Biochemist: The target is a copper-binding protein from Pseudomonadota: MHTVAKLALAAAILGTAPFSSHAASDETTPSASAQSDGQMSEGEIRKVDKEARKITIRHGELKNLEMPPMTMVFQVKEPEMVDKVKQGDKVSFLAEKIGGKFTVTQIQVKQ

The starting minibinder is: DDDDIDELVESLINFLEVLRKKIEKIEKQAKNSETIRKIIKKIMKKLDKAERIIKKVKKKNDDDDVDEWQDFFMPNIMKIIKIIKKIKKAAADD

Modelled complex:
Amino acid sequence: MHTVAKLALAAAILGTAPFSSHAASDETTPSASAQSDGQMSEGEIRKVDKEARKITIRHGELKNLEMPPMTMVFQVKEPEMVDKVKQGDKVSFLAEKIGGKFTVTQIQVKQ
Amino acid sequence: DDDDIDELVESLINFLEVLRKKIEKIEKQAKNSETIRKIIKKIMKKLDKAERIIKKVKKKNDDDDVDEWQDFFMPNIMKIIKIIKKIKKAAADD
Repeated sequence: MHTVAKLALAAAILGTAPFSSHAASDETTPSASAQSDGQMSEGEIRKVDKEARKITIRHGELKNLEMPPMTMVFQVKEPEMVDKVKQGDKVSFLAEKIGGKFTVTQIQVKQ
Repeated sequence: DDDDIDELVESLINFLEVLRKKIEKIEKQAKNSETIRKIIKKIMKKLDKAERIIKKVKKKNDDDDVDEWQDFFMPNIMKIIKIIKKIKKAAADD
């Protein structure tokens, strides 16, 4: 499972990401909005599972996670988020990987 | 049992295929080092395993199994995506 980590060293040698893990990323990342809407993505709610606190979203590109358009199951960070949406809603949302799970941390119905 | 599971599984299968095609293009462009080829082979094996398991999940039509598939494979796939990006940049800089 961790075999792919070996290439992180090769990228550093080529200098293609000299600042991604260095101080430059720290200068920008805290104020560039881990909590703001700069990285928000768009999608449509396909299913809401209120008991499991999960929502299935057919989403466009997730730039912050570098994922292409697809349909995925997300957990919600706040339990009340499952009550704010229903199947068919078009949403703007932010997803993060928390504890190895894809988690919606912000969500707004666009209609 | 419902169409939502089928859509989710097909989306995951298509995502894996897109990744496989990207890796195949990189493999053709970066034929230079045995180390890169070994890493690509390991990545392709992981994608093949993920695809085989999600196809079994589709046959059983159990959405709890899809959640487990996501929990198990998606963290590794996210690391693979970052490595693909780095390999692609390395090949282009040549």

Structural biologist: All structures and outcomes here are computed predictions, untested by experiment.

Biochemist: What does p.Leu8Val/p.Phe15Leu/p.Gln70Arg/p.Ile80His do to the binder?

Structural biologist: It is predicted to bind far worse, so the starting design remains the parent sequence. Originally, Leu8 rests on target Thr71, Met72 and Val73, Phe15 covers target Pro68 and Met70, and Gln70 hydrogen-bonds to the target's Val73 backbone. The variant has no reliable placement, so the damage cannot be traced to one mutation.

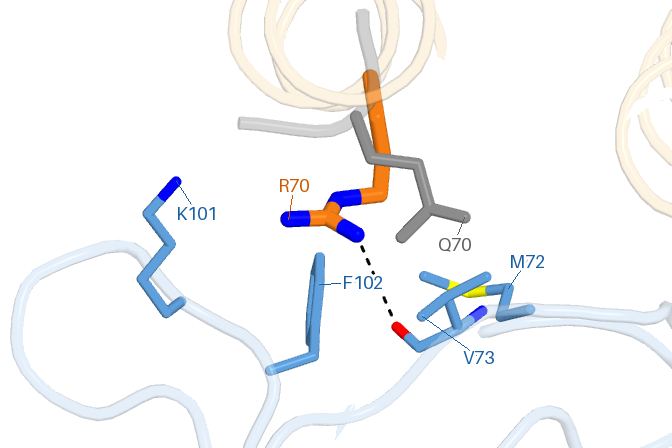
Binder p.Gln70Arg near target Met72, Val73, Lys101 and Phe102, with the old side chain gray, the new one orange and target residues blue. Only one of the repeated predictions is pictured each time, with dashes for its possible hydrogen bonds; only those that persist from model to model count as bonds in the text.

Biochemist: And p.Glu7Gln/p.Ile43Val?

Structural biologist: This pair is predicted to destabilize the complex, and its docking is uncertain. Glu7 forms a salt bridge with target Arg46, which neutral glutamine cannot reproduce. That may be the cost, although Ile43, away from the interface, changes too.

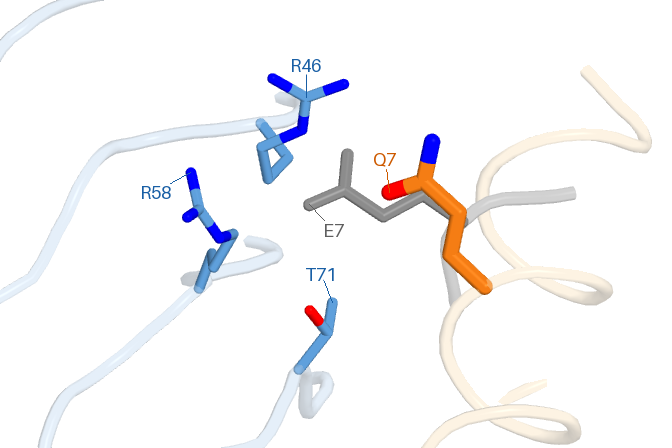
Binder p.Glu7Gln with target Arg46, Arg58 and Thr71.

Biochemist: What about p.Asp4Val/p.Met78Leu?

Structural biologist: The variant is predicted to bind better and becomes the parent sequence. The binder shifts, and Val4 reaches target Arg46 and Thr56 as well as Lys47, which aspartate already touched. Their carbon-rich portions may suit a nonpolar neighbor. In the third helix, Leu78 keeps methionine's contact with target Phe102 but exchanges Leu65 and Met67 for Lys97.

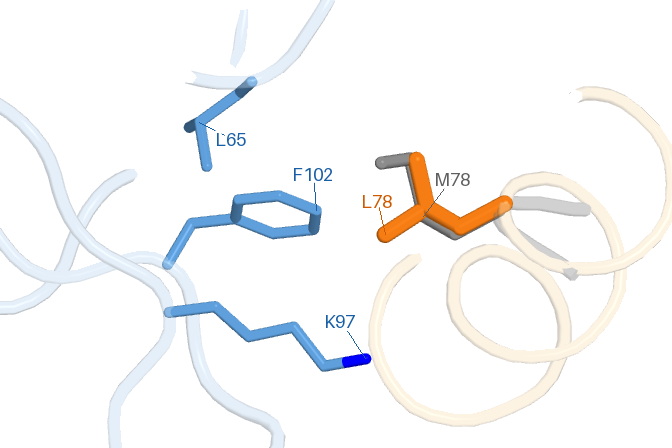
Binder p.Met78Leu with target Leu65, Lys97 and Phe102, the old binder overlaid on the new pose.

Biochemist: How does p.Leu8Ile/p.Lys42Leu/p.Lys56Arg/p.Ile81Lys fare?

Structural biologist: These mutations are predicted to stabilize the complex, and all are carried forward. Ile81 only grazed target Glu66, whereas Lys81 hydrogen-bonds to its backbone, a plausible source of the gain. In the adjusted pose, Ile8 keeps target Thr56 and Thr71 but leaves Met72 and Val73. Binder positions 42 and 56 stay off the interface.

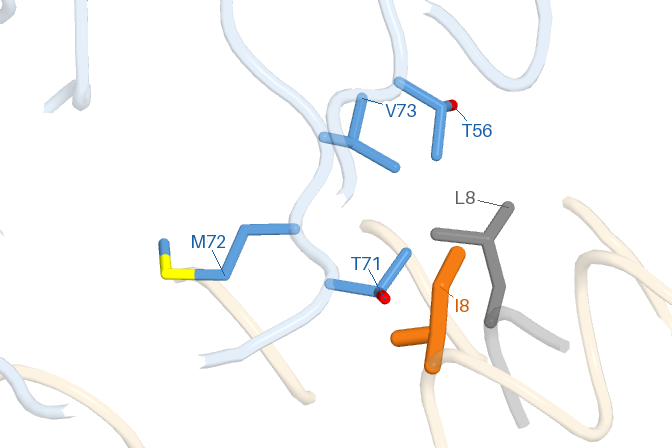
Binder p.Leu8Ile with target Thr56, Thr71, Met72 and Val73.

Biochemist: What happens with p.Asp67Glu/p.Asp71Asn?

Structural biologist: It is predicted to bind better, making it the new parent sequence. Glu67 preserves the salt bridge to target Lys54 and adds a hydrogen bond to Gln75, probably through its longer reach. Asn71 trades a salt bridge with target Lys101 for a hydrogen bond to the Phe102 backbone. Binder Asp64 and Lys82 also gain salt bridges, to target Lys54 and Glu66 respectively.

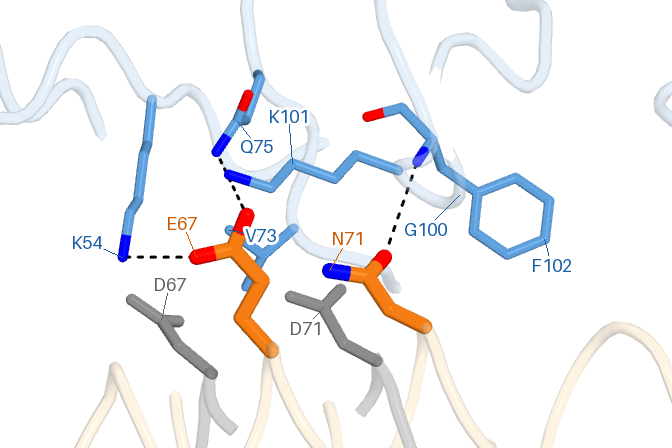
Binder p.Asp67Glu/p.Asp71Asn with target Lys54, Gln75, Lys101 and Phe102.

Biochemist: And p.Ile8Thr/p.Phe15Ala/p.Asn71Gln/p.Ile83Tyr?

Structural biologist: That combination is predicted to bind worse. Ala15 scarcely reaches target Met70, where phenylalanine covered both it and Pro68. Thr8 loses target Thr56, Gln71 loses the backbone bond to target Phe102, and Tyr83 leaves target Ile13 and Leu14. Reduced nonpolar packing is a likely contributor.

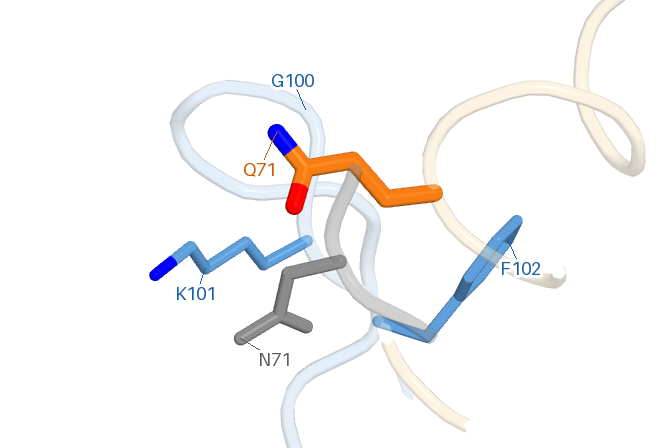
Binder p.Asn71Gln with target Gly100, Lys101 and Phe102.

Biochemist: What about p.Val4Gln/p.Ile8His/p.Leu42Val/p.Ile83Met?

Structural biologist: It is predicted to destabilize the complex. Gln4 and His8 hydrogen-bond to the backbones of target Arg46 and Thr71 respectively, but both stop packing against Thr56. Met83 leaves target Ile13 and Leu14, and Glu67 loses its bond to target Gln75. The new polar contacts apparently fail to compensate.

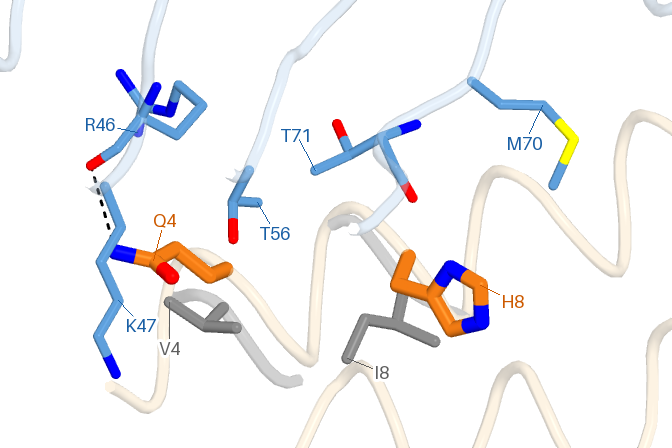
Binder p.Val4Gln/p.Ile8His with target Arg46, Lys47, Thr56 and Thr71, the old binder overlaid on the new pose.

Biochemist: How about p.Ile39Val/p.Lys46Arg/p.Pro75His/p.Ala90Glu?

Structural biologist: This variant is predicted to bind better and takes over as the parent sequence. In the second helix, Arg46 lies against target Pro18, where lysine only brushed Ala10 and Leu14. His75 hydrogen-bonds to target Lys97, replacing proline's packing on Lys97 and Phe102. Removing a proline may also steady the third helix. Val39 and Glu90 make no lasting target contact, and the binder repositions, so credit is hard to assign.

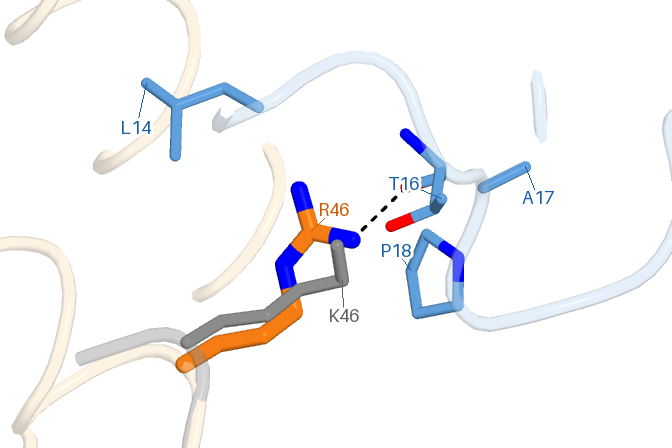
Binder p.Lys46Arg with target Leu14, Thr16, Ala17 and Pro18, the old binder overlaid on the new pose.

Biochemist: What does p.Ile13Leu/p.Ile83Val do?

Structural biologist: It is predicted to bind about as well, so the parent sequence stays. Binder position 13 is off the interface with either residue. Ile83 now touches target Phe19, and the shorter valine gives that up, suggesting the contact is dispensable.

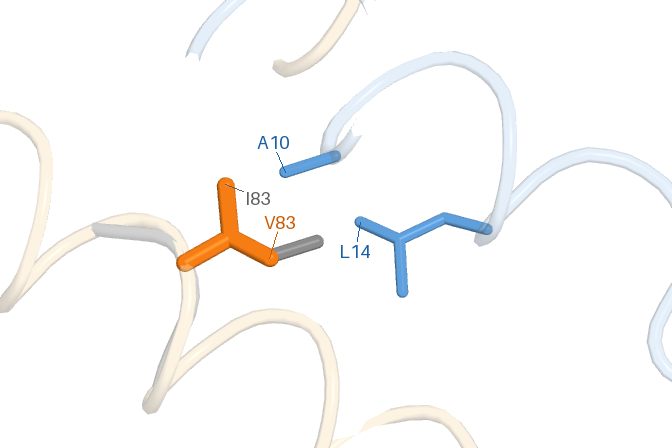
Binder p.Ile83Val with target Ala10 and Leu14, the old binder overlaid on the new pose.

Biochemist: And p.Leu12Tyr/p.Glu67Lys/p.Leu78Phe/p.Lys85Leu?

Structural biologist: These are predicted to destabilize the complex severely. Reversing the charge at position 67 removes the links to target Lys54 and Gln75, although lysine finds target Asp49. Phe78 loses target Phe102, and Leu85 cannot keep the salt bridge to target Glu66. Tyr12 still touches target Met70, so the other mutations look more suspect.

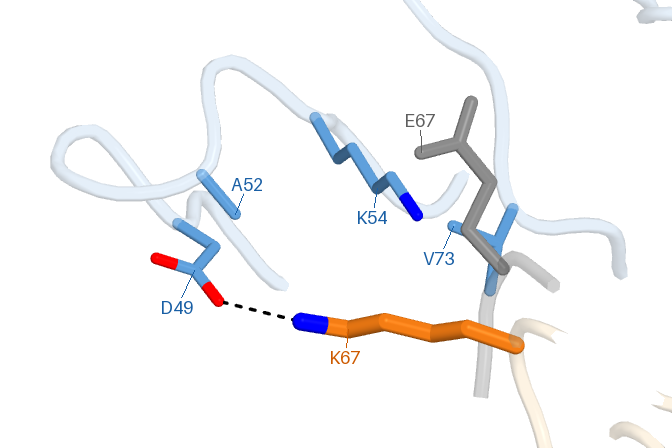
Binder p.Glu67Lys with target Asp49, Ala52, Lys54 and Val73, the old binder overlaid on the new pose.

Biochemist: What about p.Ile8Thr/p.Glu67Thr/p.Asn71Met/p.Lys85His?

Structural biologist: It is predicted to bind much worse. Thr67 hydrogen-bonds to target Lys54 but lacks the salt bridge and the Gln75 contact, while His85 loses target Glu66. Thr8 retains target Thr71, and Met71 moves from target Phe102 to Val73, Phe74, Gln75 and Lys101. That broader packing seems unable to offset the lost charge pairs.

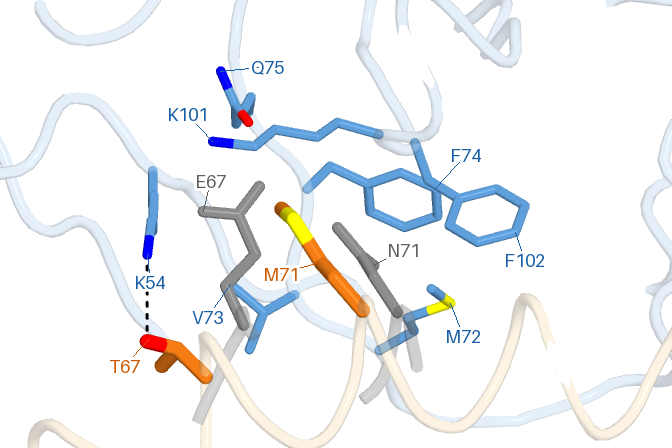
Binder p.Glu67Thr/p.Asn71Met with target Lys54, Val73, Phe74, Gln75, Lys101 and Phe102.

Biochemist: How does p.Phe15His/p.Lys55Arg fare?

Structural biologist: The pair is predicted to bind far worse. His15 keeps target Pro68 and Met70 but loses Met67, and its smaller, polar ring probably suits this greasy patch poorly. Binder position 55 contacts no target residue before or after.

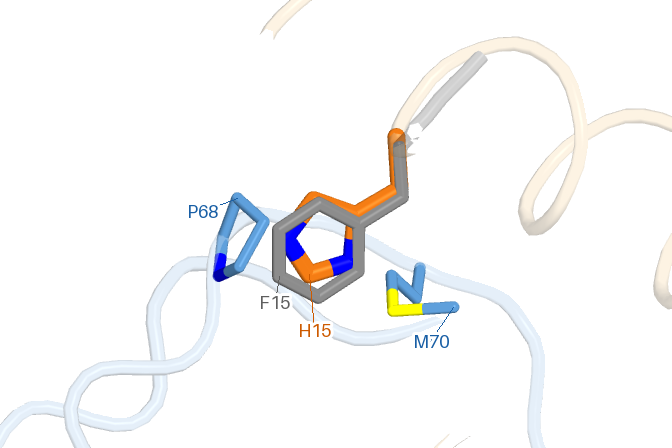
Binder p.Phe15His with target Pro68 and Met70, the old binder overlaid on the new pose.

Biochemist: And p.Glu17Arg/p.Ile83Val?

Structural biologist: Predicted binding is essentially unchanged, and the parent sequence is kept. The charge reversal at binder position 17 lies outside the interface, and Val83 again drops target Phe19 without evident cost.

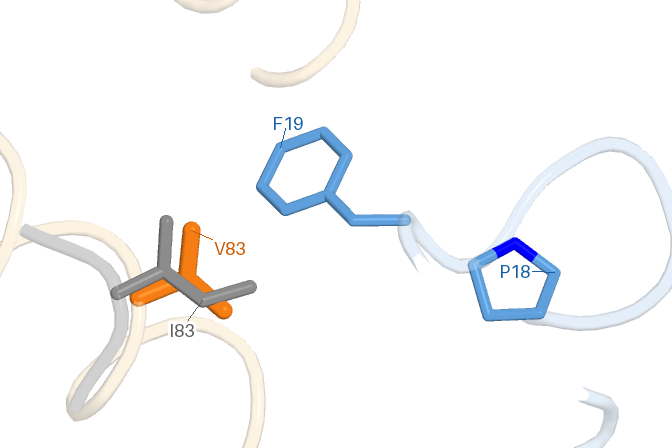
Binder p.Ile83Val with target Pro18 and Phe19.

Biochemist: What happens with p.Phe15Asp/p.Arg46Phe/p.Asp63Pro/p.Met74Phe?

Structural biologist: They are predicted to destabilize the complex greatly. Asp15 puts a charge beside the nonpolar patch and only skims it. Phe74 keeps target Met67 and Met70 but loses Met72 and Phe102, perhaps because a rigid ring cannot adapt as methionine does. Phe46 leaves target Pro18, while the loop residue at 63 stays clear of the target.

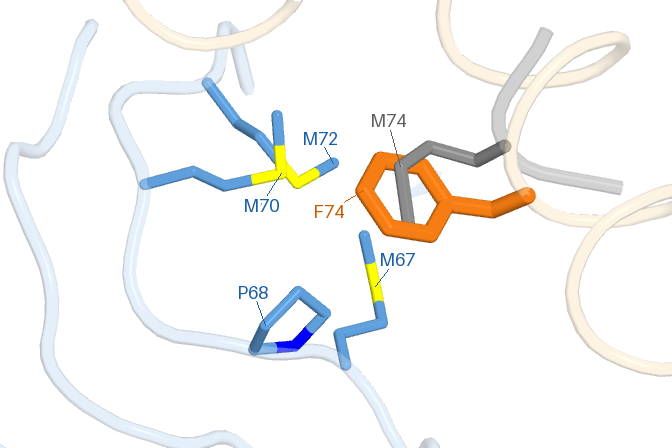
Binder p.Met74Phe with target Met67, Pro68, Met70 and Met72, the old binder overlaid on the new pose.

Biochemist: How about p.Phe15His/p.Val18Gly?

Structural biologist: This one is predicted to bind much worse. His15 again loses target Met67. Gly18 is off the interface but could loosen the first helix. Two large losses sharing histidine point toward position 15, though neither isolates it.

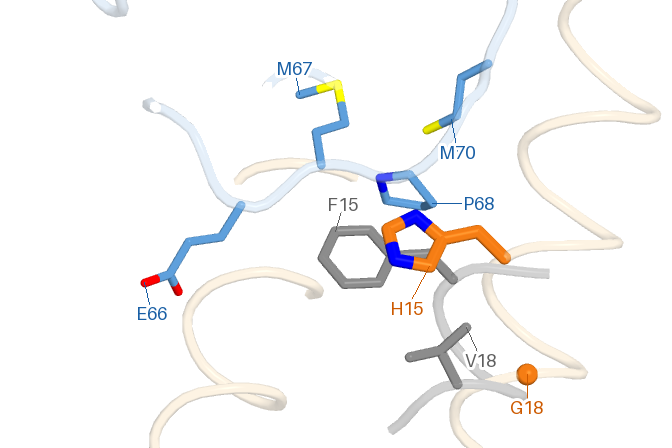
Binder p.Phe15His/p.Val18Gly with target Glu66, Met67, Pro68 and Met70.

Biochemist: And p.Arg46Ser/p.Glu68Arg/p.Leu78Ser/p.Ile87Lys?

Structural biologist: The variant is predicted to bind far worse. The small serines lose target Pro18 at position 46 and target Phe102 at position 78. As the binder moves, Met74 also leaves target Met70 and Met72, so the nonpolar interface appears to erode. Arg68 and Lys87 make no stable target contacts.

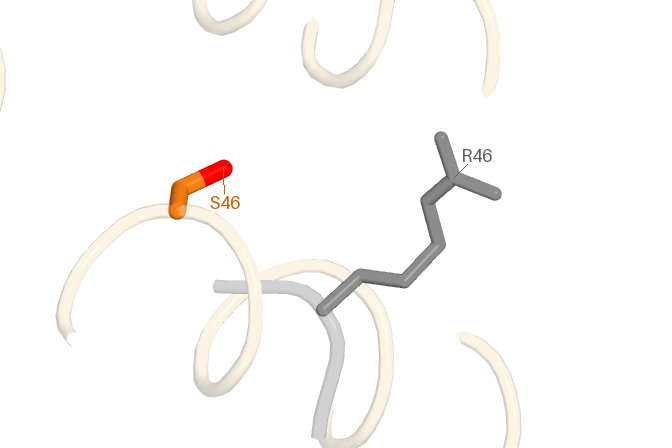
Binder p.Arg46Ser, the old binder overlaid on the new pose, with no target residue near enough to draw.

Biochemist: What about p.Glu7Phe/p.Asn71Lys/p.Phe72Met/p.Lys85Arg?

Structural biologist: It is predicted to destabilize the complex markedly, with no dependable docking to inspect. Phenylalanine cannot supply Glu7's salt bridge to target Arg46 or its hydrogen bond to Thr71. The other mutations also alter contact residues: Asn71 meets target Phe102, Phe72 meets target Ala10 and Ala11, and Lys85 pairs with target Glu66.

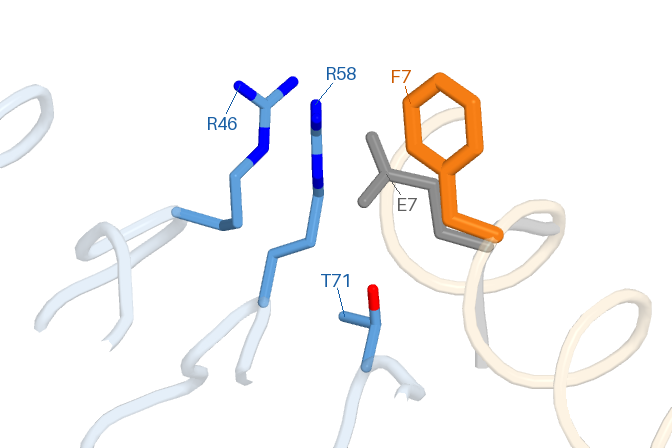
Binder p.Glu7Phe with target Arg46, Arg58 and Thr71.

Biochemist: What does p.Asp65Glu/p.Phe73Pro do?

Structural biologist: It is predicted to bind far worse, which the contacts do little to explain. Asp65 only grazed target Thr3, and Phe73 had no lasting target contact. Proline may distort the third helix, which carries much of the interface.

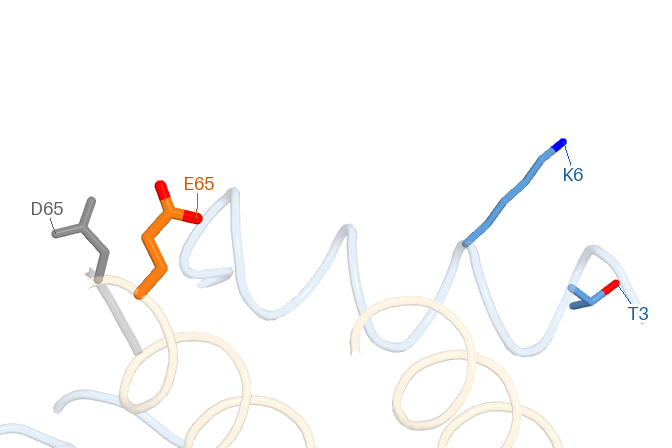
Binder p.Asp65Glu with target Thr3 and Lys6.

Biochemist: Which design comes out best overall?

Structural biologist: The parent sequence established by p.Ile39Val/p.Lys46Arg/p.Pro75His/p.Ala90Glu, which also carries the earlier retained mutations. It is predicted to bind far better than the start, with a confidently modelled interface: DDDVIDEIVESLINFLEVLRKKIEKIEKQAKNSETIRKVIKLIMKRLDKAERIIKRVKKKNDDDDVEEWQNFFMHNILKIKKIIKKIKKEAADD

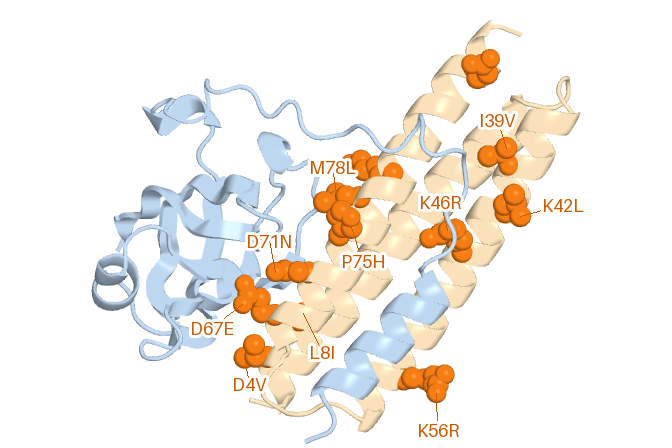
The whole final complex, target pale blue and binder pale orange, with side chains that differ from the start as orange spheres.

Biochemist: So what does this target want from a binder?

Structural biologist: The predictions favor a nonpolar center, with binder Phe15, Met74 and Leu78 covering the target's Met67, Pro68, Met70, Met72 and Phe102. Aliphatic Val4 and Ile8 suit target Thr56 and Thr71, while binder Gln70 hydrogen-bonds to the target's Val73 backbone.

Around that center, they favor complementary charges: binder Glu7 facing target Arg46, binder Glu67 reaching target Lys54 and Gln75, and binder Lys81 and Lys85 beside target Glu66. Binder Asn71, His75 and Arg46 accompany gains, whereas position 83 tolerates valine.

The models disfavor smaller or polar residues at 15, polar ones at 8, loss of the acids at 7 and 67, and glycine at 18 or proline at 73 within the helices. Because every variant combines mutations, these preferences for individual positions remain inferences.